The target was archaeal 50S ribosomal protein L20.

Target sequence: MPSKSEPRKWARVAPGKLYGWHKDMPQAKRWTLISRAVKRDSYATIVRRLNQLRNLTKDRGTKAIAAKDMAYLKKKFKK

Starting nanobody, numbered sequentially along the chain: QVQLQESGGGLVQPGGSLRLSCIASGRTLDDYRMGWFRQVPGKERTFVSGIYWGVGKAYYVNSVKGRFTISRDRAKNTVYLQMNSLKPEDTAVYYCAAQDLATYTEYWGQGTQVTVSS

Computed backbone of the complex, before any changes:
């Protein structure tokens, strides 16, 4: 249940402006989301955000899925 | 699905100390950061301090560095804000917040009043 108000800011950008990406999503949905995010913001930006998330969490599933999705983006967008 | 409850606010004199607590329930916090915000009537809520729950890395706005310390206790699912050397300008309602680092989903407590006055 989200709160009634949006935060103004957290003084630092969260790593995950990833447009709804989550480790528990089906792979096809995750890959569609991050591919579209690359087109909006850039490959370098989205890979950096996934890597920041990987480095700031202790959730092993999130770490593994973020790494997997970074590898997918590299294959798709970096020849 | 994360519920947050603050406590520990009160009235203190300038130079005094308070420790705020925020207990979280509902899910694990490893993908979250938690933080404290404060609000003075008639103004927007402003960020005070944050902590990445998983790795425990803390950060602060400049006006509270050296005076405030954020910490967490994983066993109790609790975030603390130790506030030392309090000033009248620290008077506000303090809110605990949690944000999923990937989805930006946010949860908020109801706030606890801190009043610094002689």
């Amino acid at each position: 249940m989200p709160s009634k108000s949006e935060p103004r800011k957290w003084a630092r950008v969260a790593p995950g402006k990833l447009y709804g990406w989550h480790k528990d999503m089906p792979q096809a949905k995750r890959w569609t989301l991050i591919s579209r995010a690359v087109k909006r913001d850039s490959y370098a930006t989205i890979v950096r955000r996934l890597n920041q998330l990987r480095n700031l969490t202790k959730d092993r599933g999130t770490k593994a899925i973020a790494a997997k999705d970074m590898a997918y983006l590299k294959k798709k967008f970096k020849k | 699905q994360v519920q947050l409850q603050e406590s520990g606010g009160g009235l203190v004199q300038p130079g005094g100390s308070l420790r705020l607590s925020c207990i979280a329930s509902g899910r694990t916090l490893d993908d979250y950061r938690m933080g404290w915000f404060r609000q003075v009537p008639g103004k927007e809520r402003t960020f005070v301090s944050g902590i990445y729950w998983g790795v425990g890395k803390a950060y602060y706005v400049n006006s509270v560095k050296g005076r405030f310390t954020i910490s967490r206790d994983r066993a109790k699912n609790t975030v603390y804000l130790q506030m030392n050397s309090l000033k009248p300008e620290d008077t506000a309602v303090y809110y605990c917040a949690a944000q999923d680092l990937a989805t930006y989903t946010e949860y908020w407590g109801q706030g606890t009043q801190v009043t610094v006055s002689s």

All structures and binding changes described here were predicted by computer, not observed in experiments.

## Step 1: Y52->F and A102->I

With Y52->F in CDR2 and A102->I in CDR3, the binder scored above the starting design. Position 52 lay against target L56 with or without its hydroxyl. The small A102 had only grazed the target, whereas isoleucine packed against its W21, H22 and L53. Filling this largely hydrophobic site probably helped, although the changes were not tested separately. The pair became the working design.

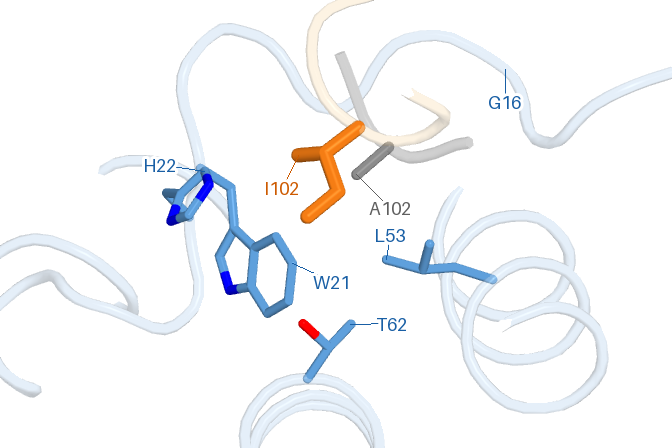
A102->I near target G16, W21, H22, L53 and T62, with the old side chain gray, the new one orange and target residues blue. These views use one predicted model apiece and draw its polar contacts as dashes; the discussion ignores those that don't recur across predictions.

## Step 2: R33->V and Y104->Q

The modelled interface deteriorated sharply with R33->V in CDR1 and Y104->Q in CDR3. R33 had packed against target W10 and A14 and hydrogen-bonded to the R12 backbone; valine kept only the W10 contact. Y104 had bonded to the target backbone at A14, P15 and G16, but glutamine held only P15. Either loss could have loosened the hold on this target loop.

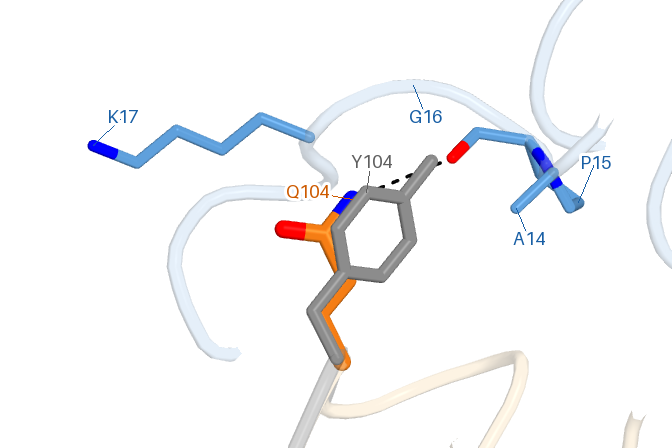
Y104->Q beside target A14, P15, G16 and K17.

## Step 3: D31->E and Y59->R

Combining D31->E in CDR1 with Y59->R in CDR2 was predicted to be very harmful, and no reliable binding pose emerged. D31 had formed a salt bridge with target K23 and hydrogen bonds with T57 and T62, an arrangement that a longer acid might not fit. Y59 had bonded to the target's W10 backbone and rested against R12, which an arginine could repel.

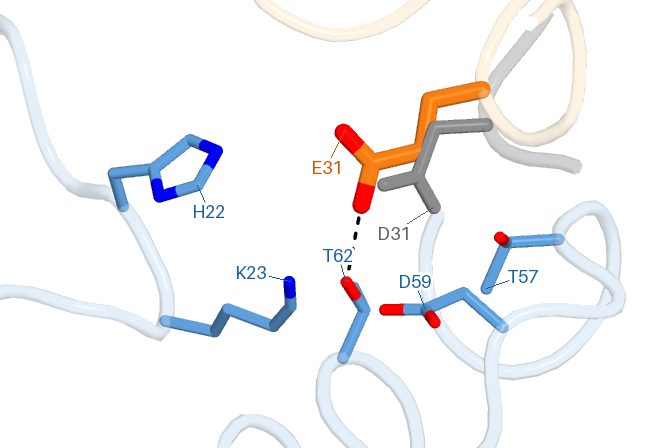
D31->E with target H22, K23, T57, D59 and T62.

## Step 4: T28->S and Y104->Q

T28->S in CDR1, together with Y104->Q in CDR3, scored above the working design. Position 28 had no lasting target contact before or after. Q104 gave up the bond to target A14 but kept those to the P15 and G16 backbone, so an aromatic ring appeared unnecessary here. The contacts did not explain the gain, but the result pointed to R33->V as the likelier problem in step 2. Both changes joined the working design.

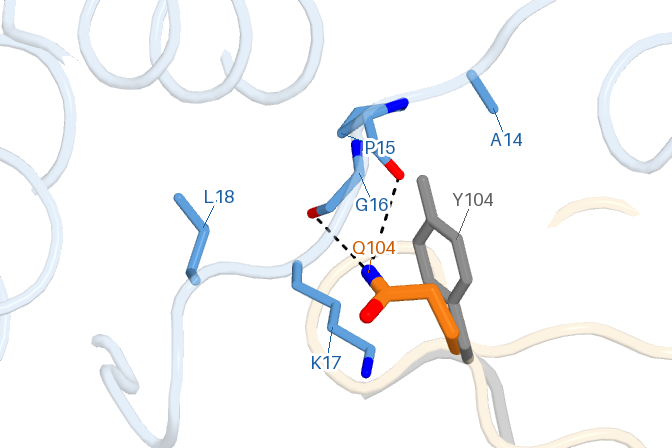
Y104->Q alongside target residues A14 through L18.

## Step 5: D30->I and K57->W

D30->I in CDR1 and K57->W in CDR2 scored far below the working design. The binder adopted a different pose. D30 had lain along target T57, K58 and D59, making backbone hydrogen bonds, whereas I30 touched H22. Replacing binder K57 removed a positive charge near target R12, but the tryptophan found no steady partner.

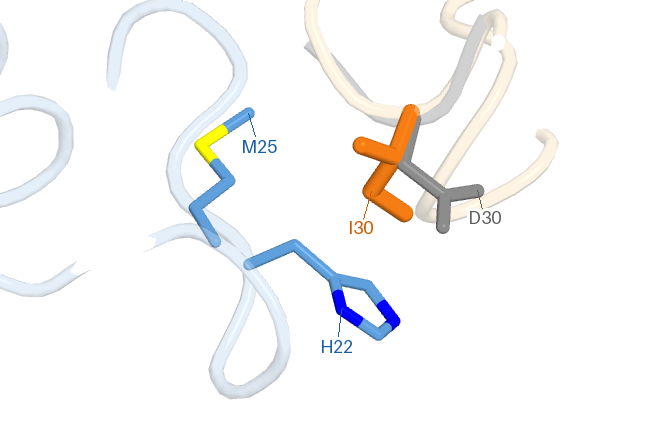
D30->I near target H22 and M25, with the old binder laid onto the new pose.

## Step 6: D31->P and G35->S

Two CDR1 changes, D31->P and G35->S, were predicted to be strongly harmful. The model could not place the binder with confidence. Proline lacks the carboxylate with which D31 had engaged target K23, and it also restricts the backbone. G35 had just brushed target W10, so even serine may have crowded that ring.

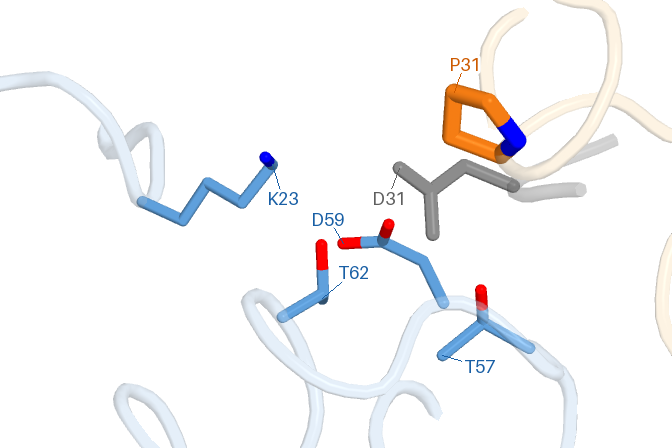
D31->P with target K23, T57, D59 and T62.

## Step 7: D30->Q and G35->R

With D30->Q and G35->R, both in CDR1, the modelled interface deteriorated severely and had no dependable pose. Glutamine removed a negative charge from beside target K58, while arginine put a long, charged side chain where glycine had left room for target W10. Crowding was plausible, but neither change could be singled out.

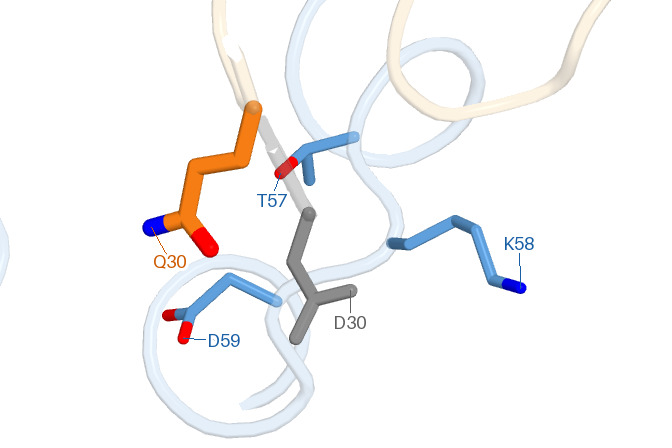
D30->Q beside target T57, K58 and D59.

## Step 8: A98->T and L101->Y

The CDR3 pair A98->T and L101->Y scored far below the working design, leaving the pose uncertain. A98 had lightly touched target W10, and L101 had skimmed target A14, P15, L53 and L56. Both replacements added bulk and a hydroxyl, which may have suited these mostly nonpolar surroundings poorly.

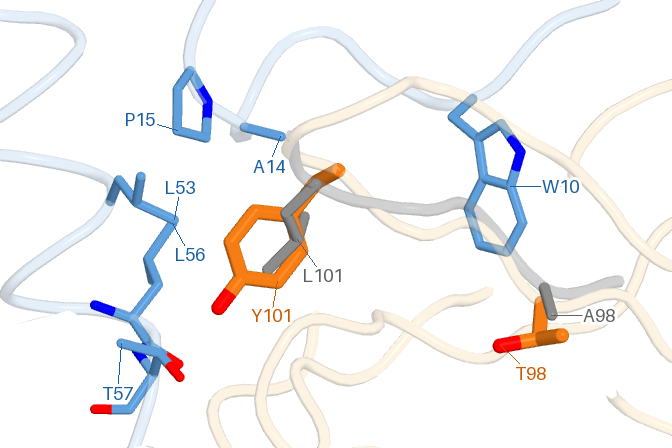
L101->Y and A98->T among target W10, A14, P15, L53, L56 and T57.

## Step 9: G54->D and L101->I

G54->D in CDR2 with L101->I in CDR3 was predicted to be very harmful. No convincing complex formed in the model. G54 had sat at the edge of target L56 and K58; aspartate might have paired with that lysine, but it needs more room and allows fewer backbone shapes. Isoleucine kept position 101 hydrophobic while moving its branch nearer the backbone.

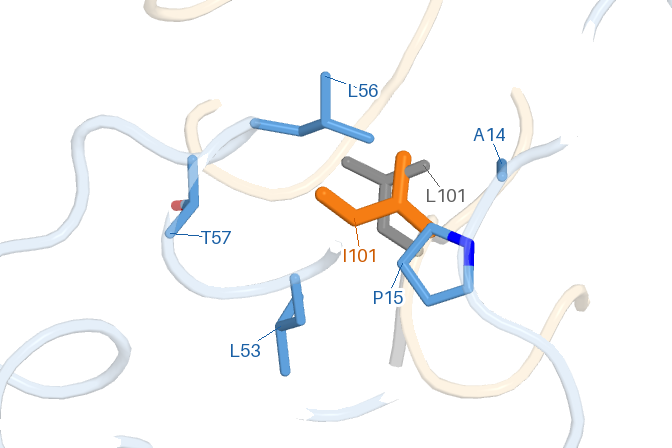
L101->I near target A14, P15, L53, L56 and T57, with the variant laid onto the earlier design's pose.

## Step 10: Y59->F and I102->V

The modelled interface deteriorated with Y59->F in CDR2 and I102->V in CDR3. F59 packed against target W10 and R12 but, lacking a hydroxyl, lost the hydrogen bond to the W10 backbone. The shorter V102 still met target W21 and L53 but no longer reached H22. Either small deletion could have accounted for the decline.

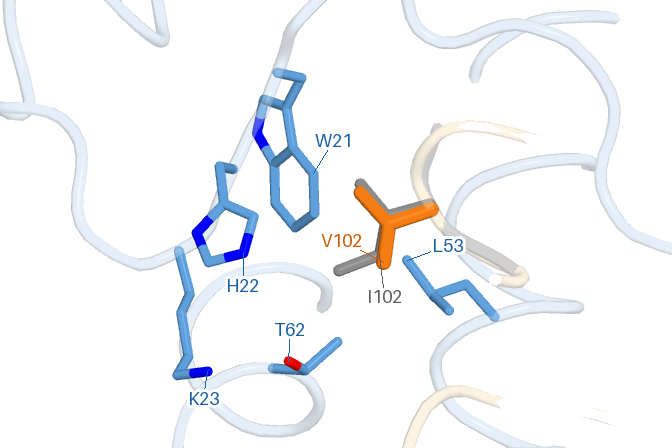
I102->V with target W21, H22, K23, L53 and T62.

## Step 11: L101->S and E106->R

L101->S and E106->R, both in CDR3, scored far below the working design and gave no trustworthy pose. Serine withdrew a hydrophobic side chain from near target L53 and L56. E106 had made a salt bridge with target K9 and a hydrogen bond with W10, so arginine reversed a charge that had complemented the target.

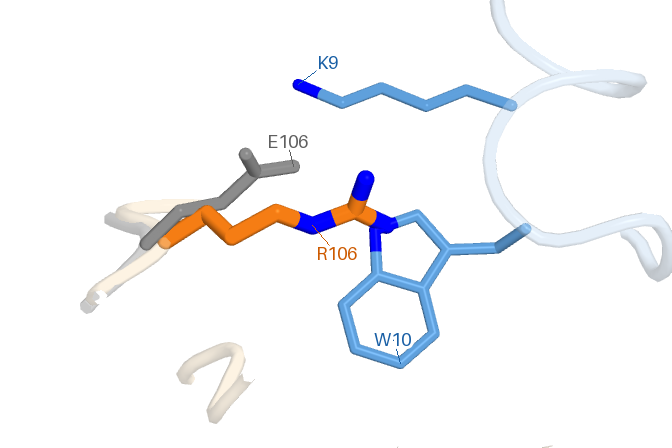
E106->R beside target K9 and W10, with the variant laid onto the earlier design's pose.

## Step 12: I102->L and E106->D

The CDR3 changes I102->L and E106->D were predicted to be strongly harmful. L102 still packed against target W21, H22 and L53, and D106 retained the salt bridge to target K9 and the hydrogen bond to W10. The contacts therefore offered no explanation, although altered branching or a shorter reach may have strained the fit.

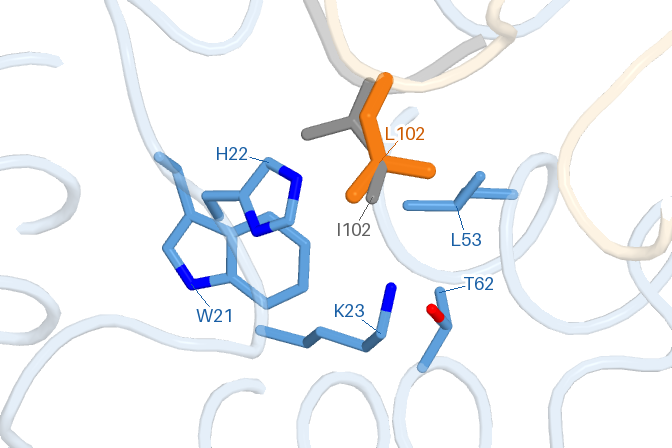
I102->L with target W21, H22, K23, L53 and T62.

## Step 13: F52->Y and L101->F

Restoring the CDR2 tyrosine with F52->Y, alongside L101->F in CDR3, made the modelled interface deteriorate markedly. Position 52 kept target L56 but traded R12 for P15. Unlike the lightly engaged leucine, F101 packed against target P15, L53 and T57, and its backbone bonded to that of G16. Added contact thus did not ensure a better prediction, and the cause of the drop remained unclear.

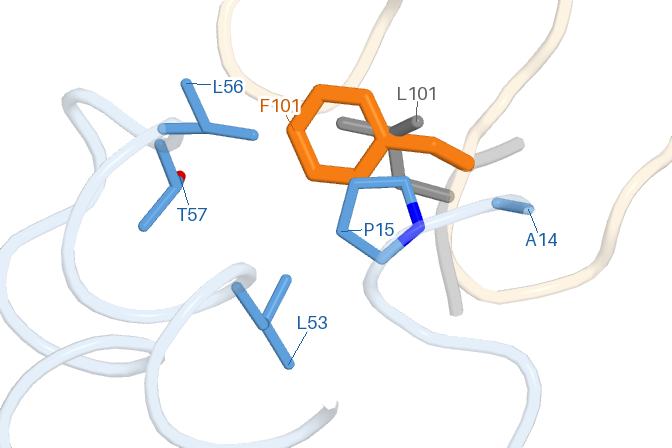
L101->F among target A14, P15, L53, L56 and T57.

## Step 14: Q99->W and E106->Y

With Q99->W and E106->Y in CDR3, the binder scored far below the working design and could not be placed reliably. Both original residues had contacted target W10. Large rings may have crowded that tryptophan, and tyrosine could not replace the salt bridge from E106 to target K9.

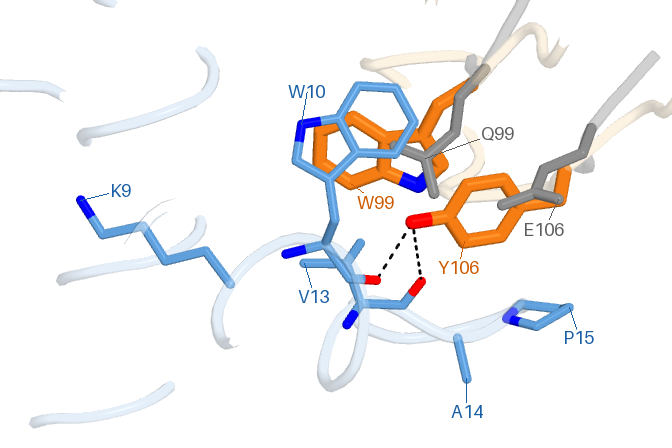
E106->Y and Q99->W near target K9, W10, V13, A14 and P15.

## Step 15: D30->G and G54->P

D30->G in CDR1 and G54->P in CDR2 were predicted to be very harmful, with no well-defined pose. Glycine removed the side chain that had lain against target K58 and D59, and may have loosened the backbone bonded to T57 and K58. Proline stiffened a flexible position beside target L56, possibly distorting CDR2.

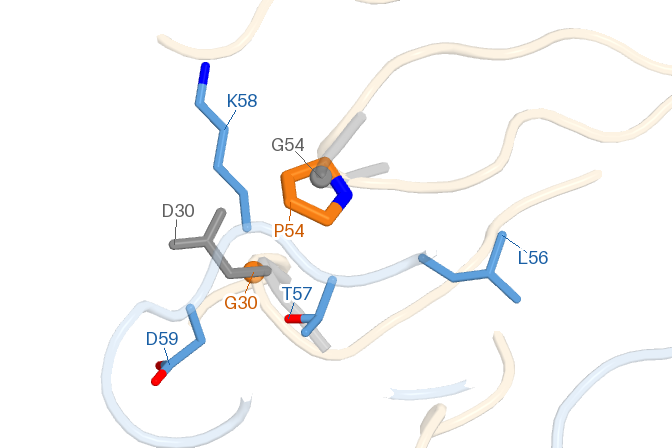
D30->G and G54->P by target L56, T57, K58 and D59, with the variant laid onto the earlier design's pose.

## Step 16: L101->I and E106->R

Paired in CDR3, L101->I and E106->R scored below the working design. I101 packed against target L53 and L56, which leucine had only skimmed. R106 leaned on target W10 but lost both the hydrogen bond to it and the K9 salt bridge, a plausible cost. Because this pair retained a pose, the larger declines in steps 9 and 11 probably owed much to G54->D and L101->S, respectively.

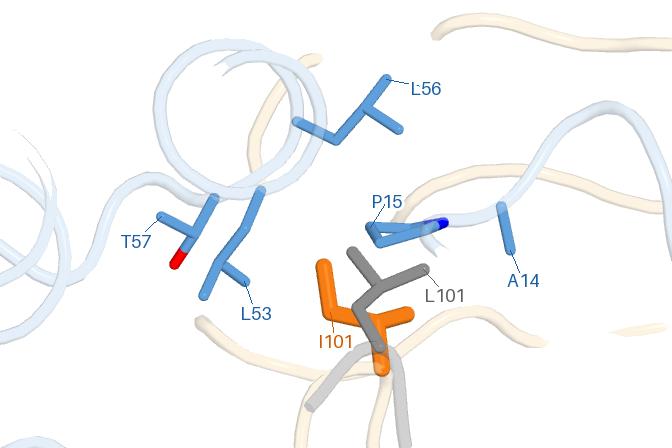
L101->I among target A14, P15, L53, L56 and T57.

## Step 17: R33->Y and Q99->V

The modelled interface deteriorated greatly with R33->Y in CDR1 and Q99->V in CDR3, and the pose became uncertain. Both original residues had packed against target W10, and R33 had also bonded to the target's R12 backbone. As in step 2, losing arginine's long, hydrogen-bonding side chain may have mattered, though the shorter V99 could have contributed.

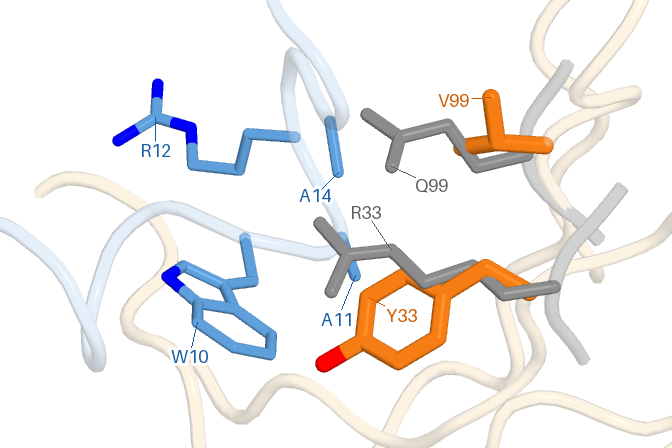
R33->Y and Q99->V near target W10, A11, R12 and A14.

## Step 18: K57->Y and L101->R

K57->Y in CDR2 with L101->R in CDR3 scored far below the working design, without a credible pose. Tyrosine removed the like charge near target R12, but arginine brought a charge to the nonpolar patch around target P15, L53 and L56. That mismatch may have outweighed any relief, although the effect of replacing binder K57 was never isolated.

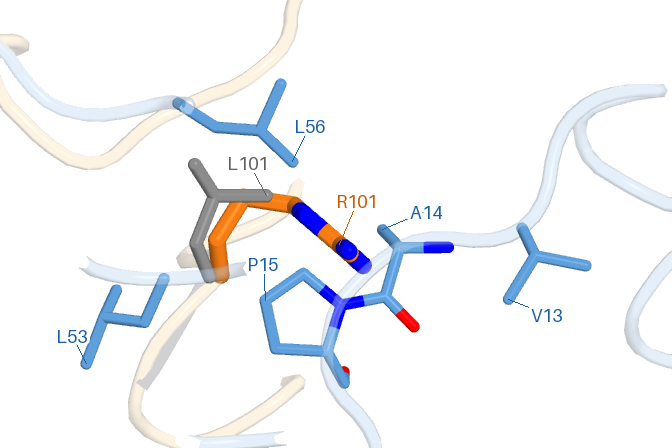
L101->R near target V13, A14, P15, L53 and L56, with the variant laid onto the earlier design's pose.

## The final design

The best design was that of step 4, carrying T28->S, Y52->F, A102->I and Y104->Q. It scored far above the starting nanobody, and its predicted interface was moderately confident.

Final sequence: QVQLQESGGGLVQPGGSLRLSCIASGRSLDDYRMGWFRQVPGKERTFVSGIFWGVGKAYYVNSVKGRFTISRDRAKNTVYLQMNSLKPEDTAVYYCAAQDLITQTEYWGQGTQVTVSS

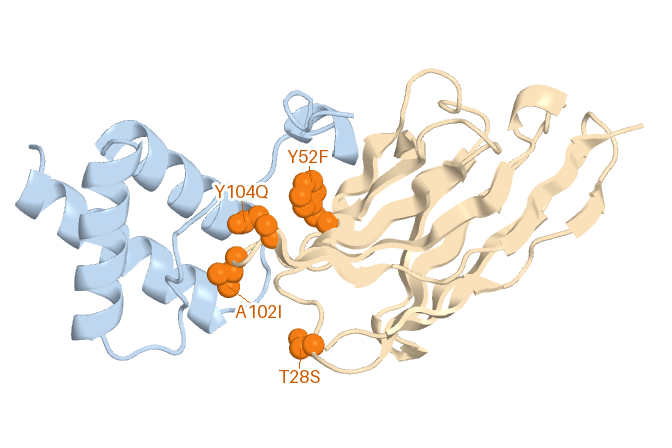
The whole final complex, with the target pale blue, the binder pale orange and side chains that differ from the start as orange spheres.

## What the predictions favored

The predictions favored surrounding target W10 with binder R33, F37, F47, A97, Q99 and E106, with glycine nearby at 35. They also favored side chains able to hydrogen-bond to the target's loop backbone: R33 to R12, Y59 to W10, and Q104 to P15 and G16.

Acids suited the target's lysines, with binder D31 pairing with K23, E106 pairing with K9, and D30 lying against K58. Medium-sized hydrophobic residues suited its nonpolar surface: binder I102 against W21, H22 and L53, with L101 nearby, and F52 and V55 against L56.

Since changes came in pairs, individual preferences remained inferences. The predictions argued against replacing those acids or R33, filling the glycine positions 35 and 54, and placing polar, charged or aromatic residues at 101. Even conservative swaps at 102 and 106 scored poorly, suggesting that length and shape mattered alongside chemistry.